# An antibody Fv against human PPT2

On human lysosomal thioesterase PPT2, this antibody Fv covers a surface of helices and loops, where aromatic and aliphatic side chains lie among charged and polar ones.

Target sequence: SYKPVIVVHGLFDSSYSFRHLLEYINETHPGTVVTVLDLFDGRESLRPLWEQVQGFREAVVPIMAKAPQGVHLICYSQGGLVCRALLSVMDDHNVDSFISLSSPQMGQYGDTDYLKWLFPTSMRSNLYRICYSPWGQEFSICNYWHDPHHDDLYLNASSFLALINGERDHPNATVWRKNFLRVGHLVLIGGPDDGVITPWQSSFFGFYDANETVLEMEEQLVYLRDSFGLKTLLARGAIVRCPMAGISHTAWHSNRTLYETCIEPWLS

Starting Fv: VH: QVQLVQSGAEVKKPGSSVKVSCKASGGTFSDYAISWVRQAPGQGLEYLGYIIPIFGTANYNEKFKGRVTITADKSTSTAYMELSSLRSEDTAVYYCARSDYDFLTGPFDYWGQGTMVTVSS VL: DVVMTQSPLSLPVTLGQPASISCRSSQSLVYSDGNTYLNWFQQRPGQSPRRLIYKVSNRDSGVPDRFSGSGSGTDFTLKISRVEAEDVGVYYCMQGTHWPYTFGQGTKLEIK

Co-folded model of the target and the binder:
């Protein structure tokens, strides 16, 4: 039989969004137990990411305990950051495949839909003023906002992303790395036509330098220092990169070709 | 130049709700956090919560979670605080306050005039 | 919740003399960015509060230079170098580092 699958949704999202993904899994892996976690949905997805990690941790513990052979995670958008933090803080997780479905793993530097309709000019150059403050960090968007033109503020003010990436010193960094490295496979999914994740290469641990030139994963300091285990995982053959063009941000979990190509092979 | 004008005084019965408005002028509404603070007669200041209008959601003091709702209407530059299941202990002056649009400097640089809410049977 | 403790709670002062108000927090107010989000507010009788000082020592626009703030970590002080009649009111410290944000009990300044 197949390992159980746990699904973690993204910003302003809910379990219903994954109905097509559930159908695909049922068709190709009949009998698979799939749990779409119904926590922090809609407006609650703006709660601090560490609060979300704690809540999801509590929900996954019994599922993992019932499946000693392991589980798979499919984590969409903001949910991919929640899942990566889960894998770092849980010393007893049994995750085989961590499938990151168009997630801003190195951060976000792009306008969201609701920011665009409020202000016709771009807000991305000014959001750092809100986000890099204690009261801005109480909202999930700010927990992974990564302004390449204010990297000093990011490194000092980020309460989440700079910590789980090992970009700022933390006493638990060594333990977090050890825990994350217990994953069997890291499957990175995303593409140039996503339209929301900015830069889209953030889904593959790429990100902007100060000139807004994208540096790939292997050029990132966190990779070179192996801060949380990316270099080790790559050397192990455990990182799978599955880029796909032509898929918008809301369509990743409802595209059959994407599922068959990038997800299905990893649901053993 | 920046002004926060609140709605008028209210007299309410226990168990009912009150909704206080706070209209901002003289600045860019959606660049600010709007906070709600209350002061019972003869008492100190108590923080209820704040909203960042760009995100459209609020952060609440746990003491009031479940009874307080803070919202913002960007088209009218107005923030609202609604407190439900009113008790006599909720009798207070309710203030809105604006955080500087540059959150790096700190909160509450401008305050509304206050709204007296009296809860009596 | 971070407890903010002010001392004294009542402060009678002779006009023209200095005044000093202490504020202590139950934990450090230094945020990860190196800033200390400790603020001082003045509430004159019958009026809304007014911000005097932000981030420990920065005077707000229009606040007289006789007001000054100092301190670090958990211990903070507001000083008035020469008290004037218009300074009568209640002074509050407030921390903005740790959610939920909290105020001190207030210090009532009176002219004796």
């Amino acid at each position: 039989s197949y390992k159980p699958v746990i699904v973690v949704h993204g910003l302003f999202d809910s379990s219903y969004s994954f109905r097509h993904l559930l159908e695909y899994i049922n068709e190709t892996h009949p009998g698979t137990v799939v749990t779409v976690l119904d926590l922090f949905d809609g407006r609650e997805s703006l709660r601090p990411l560490w609060e979300q990690v704690q809540g999801f941790r509590e929900a996954v513990v019994p599922i993992m305990a019932k499946a000693p052979q392991g589980v798979h995670l499919i984590c969409y958008s903001q949910g991919g950051l929640v899942c990566r933090a889960l894998l770092s803080v849980m010393d007893d997780h049994n995750v085989d495949s961590f499938i990151s479905l168009s997630s801003p793993q190195m951060g976000q530097y792009g306008d969201t839909d609701y920011l665009k309709w409020l202000f016709p000019t771009s807000m991305r150059s000014n959001l750092y003023r809100i986000c890099y403050s204690p009261w801005g960090q109480e909202f999930s968007i700010c927990n992974y906002w990564h302004d390449p033109h204010h990297d000093d503020l990011y490194l000092n003010a980020s309460s989440f992303l700079a910590l789980i990436n090992g970009e700022r010193d933390h006493p638990n960094a060594t333990v977090w790395r050890k825990n994350f490295l217990r994953v069997g496979h890291l499957v990175l999914i995303g593409g140039p036509d996503d339209g929301v994740i900015t830069p889209w290469q953030s889904s593959f641990f790429g990100f902007y330098d100060a000139n807004e030139t994208v540096l790939e994963m292997e050029e990132q300091l966190v990779y070179l220092r192996d801060s949380f285990g990316l270099k080790t995982l790559l050397a192990r053959g455990a990182i799978v990169r599955c880029p796909m063009a032509g898929i918008s941000h809301t369509a990743w979990h409802s595209n059959r070709t994407l599922y068959e190509t990038c997800i299905e092979p990893w649901l053993s | 130049q920046v002004q926060l004008v609140q709605s008028g005084a209210e007299v309410k019965k226990p168990g009912s709700s009150v909704k206080v408005s706070c209209k901002a002028s003289g600045g860019t509404f959606s660049d600010y956090a709007i906070s709600w603070v209350r002061q019972a007669p003869g008492q100190g200041l108590e923080y209820l919560g704040y909203i960042i209008p760009i995100f459209g959601t609020a952060n609440y003091n746990e003491k009031f979670k479940g009874r307080v709702t803070i919202t913002a209407d960007k088209s009218t530059s107005t923030a609202y605080m609604e407190l439900s299941s009113l008790r006599s202990e909720d009798t207070a002056v309710y203030y809105c306050a604006r955080s500087d649009y540059d959150f790096l400097t700190g909160p509450f640089d401008y305050w509304g005039q206050g709204t007296m809410v009296t809860v009596s049977s | 919740d971070v407890v903010m403790t002010q001392s004294p709670l009542s402060l009678p002062v002779t006009l023209g003399q200095p005044a000093s108000i202490s504020c202590r927090s139950s934990q450090s107010l230094v945020y990860s960015d190196g800033n200390t989000y400790l603020n001082w507010f003045q509430q004159r009788p019958g009026q809304s509060p007014r911000r005097l000082i932000y981030k420990v020592s920065n005077r707000d626009s229009g606040v007289p230079d006789r007001f000054s703030g100092s301190g670090s970590g958990t211990d903070f002080t507001l000083k008035i170098s020469r008290v004037e009649a218009e300074d009568v009111g209640v002074y509050y410290c407030m921390q903005g580092t740790h959610w939920p944000y909290t105020f001190g009990q207030g210090t009532k300044l009176e002219i004796k």

All structures and outcomes here are computed predictions, untested by experiment. Binder residues are marked HC (heavy chain) or LC (light chain) and numbered sequentially along each chain; unmarked residues belong to PPT2. Each variant is compared with its parent, the best design so far.

## HC D102E and G106Y, LC S32R and Y101R

HC Asp102 forms a salt bridge with Arg129, and HC Gly106 grazes Trp135. LC Ser32 hydrogen-bonds to the Asn156 backbone, and LC Tyr101 rests on Trp135. Predicted affinity after these swaps is lower, so the parent stays.

HC Tyr106 covers Ser133, Pro134 and Trp135, and LC Arg101 pairs with Glu138. However, HC Glu102 loses the salt bridge and LC Arg32 approaches the like-charged Arg168. Either might contribute to the loss.

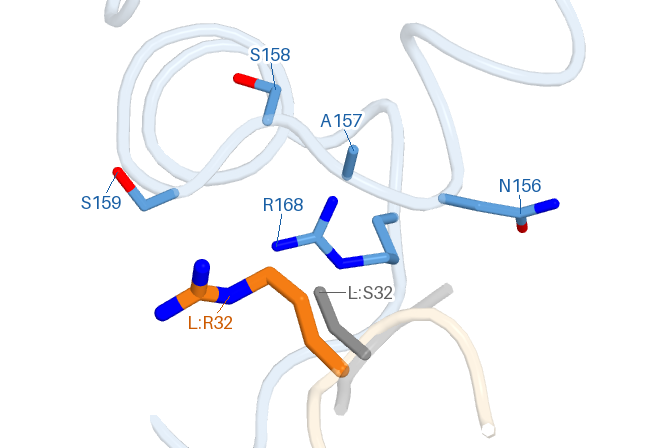
LC S32R near Asn156, Ala157 and Arg168, with the old side chain gray, the new one orange and target residues blue. Throughout, dashed lines are the polar contacts of just the one model drawn; the discussion ignores those that don't recur across predictions.

## HC S99V

HC Ser99, in CDR-H3, has no stable target contact. By the model's reckoning, the variant binds as well as the parent, which is retained. Valine reaches Trp135, but this small nonpolar contact seems insufficient alone.

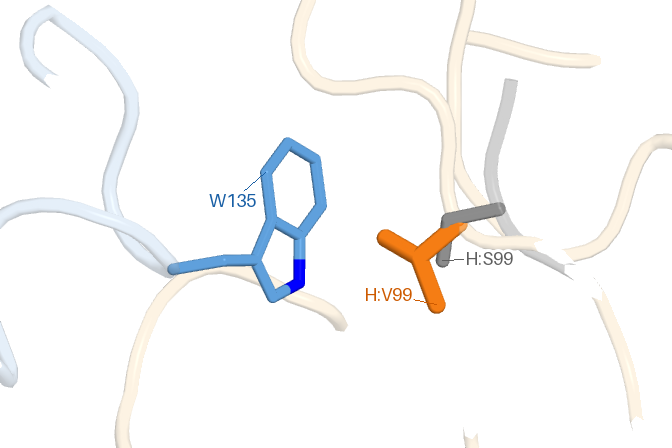
HC S99V beside Trp135.

## HC L104Y

HC Leu104, in CDR-H3, brushes Arg129, Tyr132 and Leu153. Versus the parent, the variant is predicted to be an equally good binder, and it is set aside. Tyrosine only skims Tyr128 and Arg129, suggesting a peripheral position.

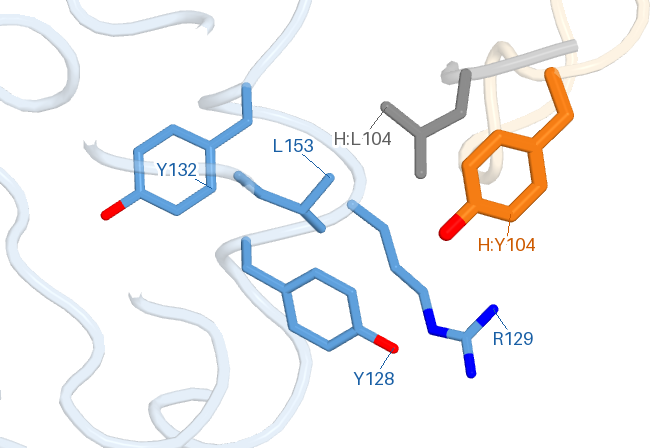
HC L104Y with Tyr128, Arg129, Tyr132 and Leu153.

## LC Y101R

LC Tyr101, in CDR-L3, lies against Trp135. With this swap alone, the variant is expected to lose affinity and is dropped. Arginine keeps that contact and adds a salt bridge to Glu138. In these surroundings, the pairing may not repay the cost of stripping water from the charges.

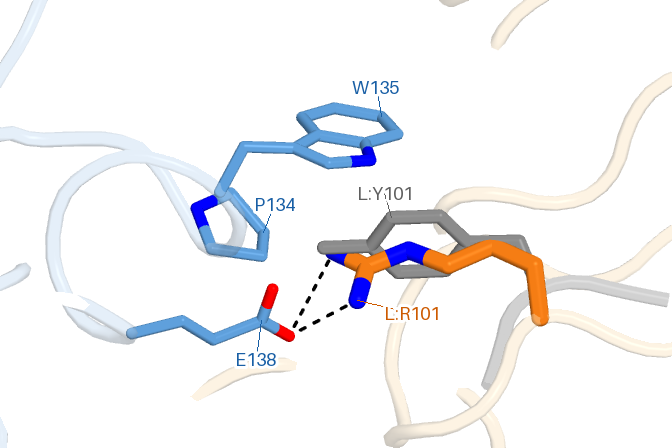
LC Y101R with Pro134, Trp135 and Glu138.

## HC D102E

HC Asp102, in CDR-H3, pairs with Arg129. Computed affinity after the swap is slightly lower, and the parent stands. Glutamate keeps the salt bridge and adds a backbone hydrogen bond, but HC Asn59 loses Arg47 and HC Pro107 leaves Trp135. The longer side chain may shift how this parent sits.

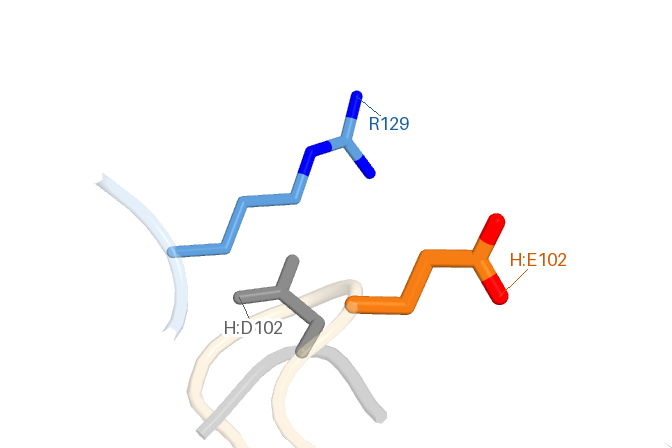
HC D102E beside Arg129.

## HC T57A, S99V and Y101F, LC S32R and Y101R

HC Thr57 touches Leu46 and Phe139, HC Ser99 lacks a partner, and HC Tyr101 grazes Arg129. LC Ser32 bonds to the Asn156 backbone, and LC Tyr101 meets Trp135. The model rates this variant a stronger binder, and it becomes the parent.

HC Phe101 settles against Arg129, Ile130 and Trp135, HC Val99 reaches Trp135, and HC Ala57 retains Phe139. LC Arg32 lies on Ala157 and Ser159, near Arg168, while LC Arg101 bonds to both Glu138 and the Pro134 backbone. Closer packing around Trp135 may help accommodate LC Arg101, though no single swap can be credited.

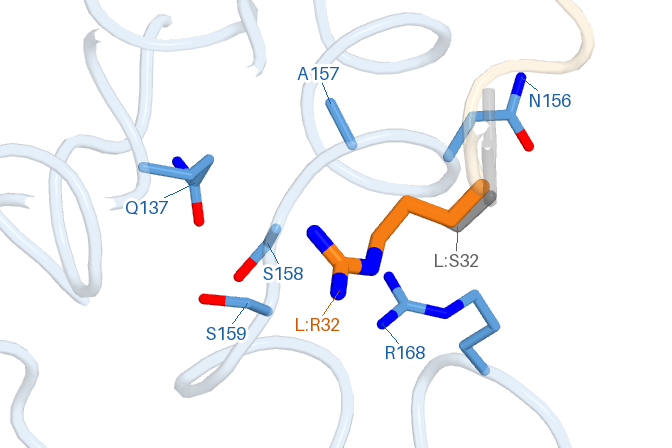
LC S32R with Asn156, Ala157, Ser159 and Arg168.

## HC G106Y, LC Y31W

HC Gly106 makes no lasting contact, while LC Tyr31, in CDR-L1, covers Ser133 and Pro134. Against the parent, the variant is modelled as an equal binder, and it is not kept. The larger indole also reaches Tyr132, Gln137 and Ala157, but LC Asp33 loses its packing against Asn156 and Ala157, perhaps offsetting the gain. HC Tyr106 finds no stable partner.

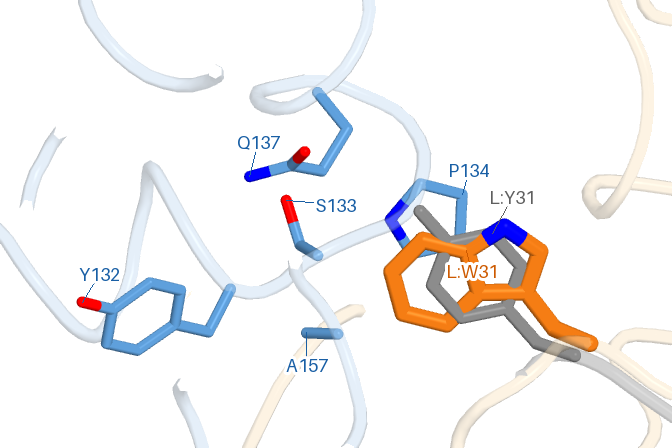
LC Y31W with Tyr132, Ser133, Pro134, Gln137 and Ala157.

## HC G106Y and Y110V, LC Y31W

Neither HC Gly106 nor HC Tyr110 holds the target, and LC Tyr31 rests on Ser133 and Pro134. This variant is expected to gain affinity, and its swaps carry forward.

LC Trp31 spreads as before, but HC Tyr106 now meets Ser133 and Pro134, and HC Phe108 reaches Trp135. Only HC Y110V distinguishes this variant from the previous one. Since the valine makes no stable contact, it presumably helps indirectly, perhaps by repositioning CDR-H3.

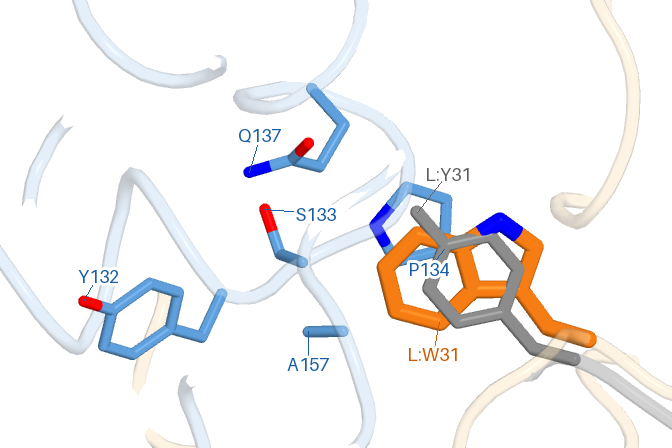
LC Y31W beside Tyr132, Ser133, Pro134, Gln137 and Ala157.

## HC F103Y

HC Phe103 touched Ile130 and Trp135 at the start but has no firm contact in this parent. Predicted affinity after the swap is essentially unchanged, and the parent stays. Tyrosine is likewise unengaged, so its hydroxyl apparently adds little.

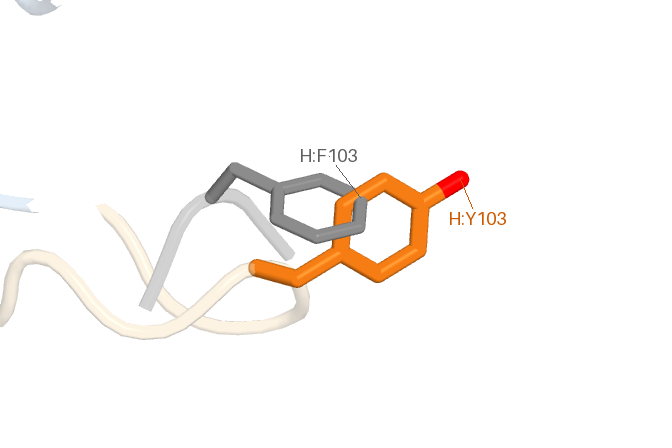
HC F103Y, with no target residue close enough to draw.

## HC G27Y and L104G

HC Gly27, in CDR-H1, and HC Leu104 both lack stable contacts. In the model, the variant matches the parent as a binder, and neither swap is kept. The new residues do not engage PPT2 either, which may explain why such different sizes are tolerated.

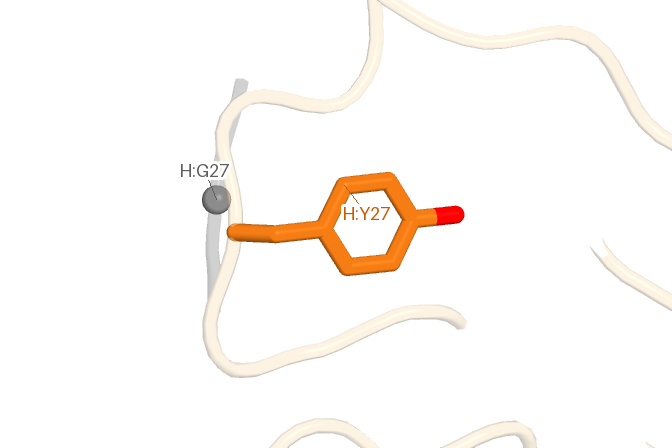
HC G27Y, with no target residue near enough to show.

## HC G56E and E62D, LC N58D

HC Gly56, in CDR-H2, makes a backbone hydrogen bond to Arg43. Framework HC Glu62 and CDR-L2 residue LC Asn58 have no regular partners. Versus the parent, predicted binding is about equal, so the parent remains. HC Glu56 adds a salt bridge to Arg43, possibly too exposed to water to count, and both aspartates stay unengaged.

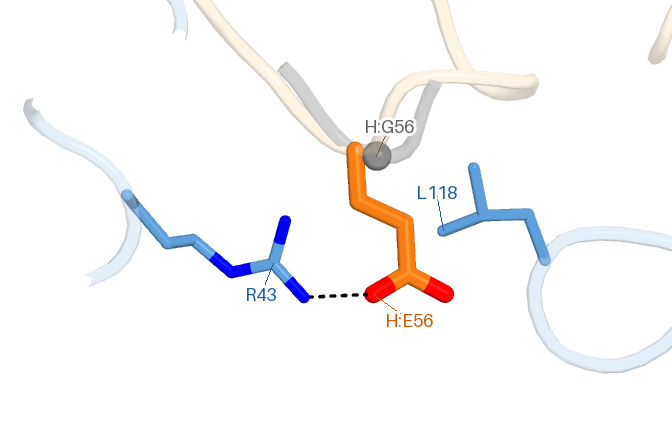
HC G56E with Arg43 and Leu118.

## HC D31S, A57G, D102E, F103Y and F108M

HC Asp31 grazes Met123, HC Ala57 touches Phe139, and HC Phe108 meets Trp135. HC Asp102 and HC Phe103 have no stable contacts. The variant is predicted to gain affinity and becomes the parent.

HC Glu102 makes a backbone hydrogen bond to Arg129, against which HC Leu104 now packs. HC Ser31 and HC Gly57 only brush the target, while HC Tyr103 and HC Met108 hold nothing steadily. A better fit around Arg129 is plausible, but the contacts do not single out a cause.

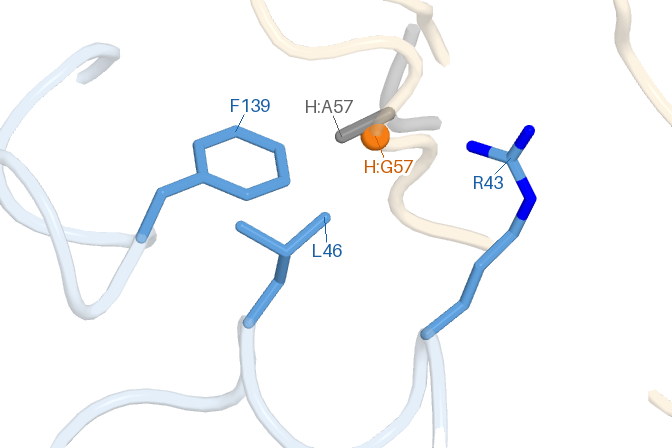
HC A57G with Arg43, Leu46 and Phe139.

## HC V99M

HC Val99 sits against Trp135. Modelled affinity after the swap is about the same, and valine stays. Methionine only skims Ile130 and Trp135, and HC Phe101 trades Trp135 for Met123. Close contact from HC position 99 therefore seems dispensable.

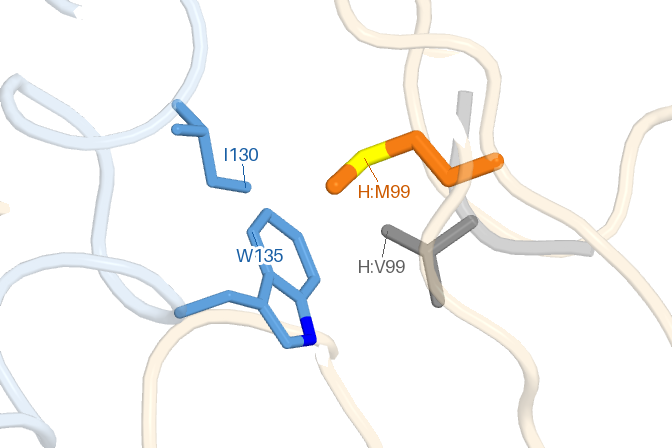
HC V99M with Ile130 and Trp135.

## LC R32T

LC Arg32 lies along Asn156, Ala157 and Ser159 and bonds to the Ala157 backbone, close to Arg168. By the model's reckoning, the variant is as good a binder as the parent, which is kept. Threonine bonds to the Asn156 backbone, and relief from charge repulsion may balance the lost packing.

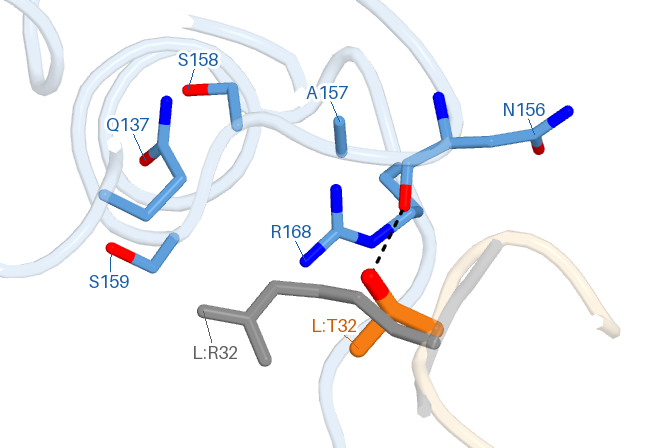
LC R32T with Asn156, Ala157, Ser159 and Arg168.

## The resulting Fv

The best design is the variant that adds HC D31S, A57G, D102E, F103Y and F108M. It inherits HC S99V, Y101F, G106Y and Y110V and LC Y31W, S32R and Y101R, and is predicted to bind far better than the starting Fv.

Final sequence: VH: QVQLVQSGAEVKKPGSSVKVSCKASGGTFSSYAISWVRQAPGQGLEYLGYIIPIFGGANYNEKFKGRVTITADKSTSTAYMELSSLRSEDTAVYYCARVDFEYLTYPMDVWGQGTMVTVSS VL: DVVMTQSPLSLPVTLGQPASISCRSSQSLVWRDGNTYLNWFQQRPGQSPRRLIYKVSNRDSGVPDRFSGSGSGTDFTLKISRVEAEDVGVYYCMQGTHWPRTFGQGTKLEIK

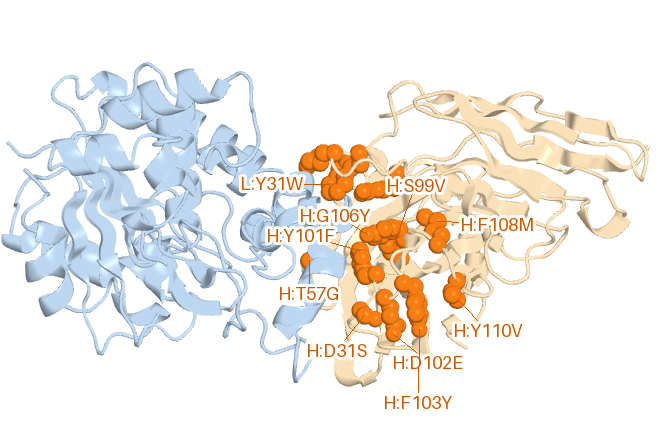
The final complex, with PPT2 pale blue, the Fv pale orange and side chains that differ from the start as orange spheres.

## What PPT2 wants from a binder

The predictions favor nonpolar and aromatic cover over Ile130, Trp135 and Phe139. HC Tyr50, Ile52 and Phe55 supply it from CDR-H2, though none was varied, and HC Phe101, Tyr106 and Pro107 supply it from CDR-H3. Aromatic LC Trp31 and LC Tyr37 cover Pro134. LC Trp31 and HC Tyr106 bring a predicted gain when accompanied by the smaller valine at HC position 110.

Charged partners depend on context. LC Arg101 at Glu138 and HC Glu102 near Arg129 appear in favored combinations, yet introduced alone they lower predicted affinity, the latter slightly. The predictions thus argue against trading an aromatic beside Trp135 for a charge in isolation, or counting on an added salt bridge. They also give little reason to add bulk at loosely engaged HC positions 27, 103 and 104.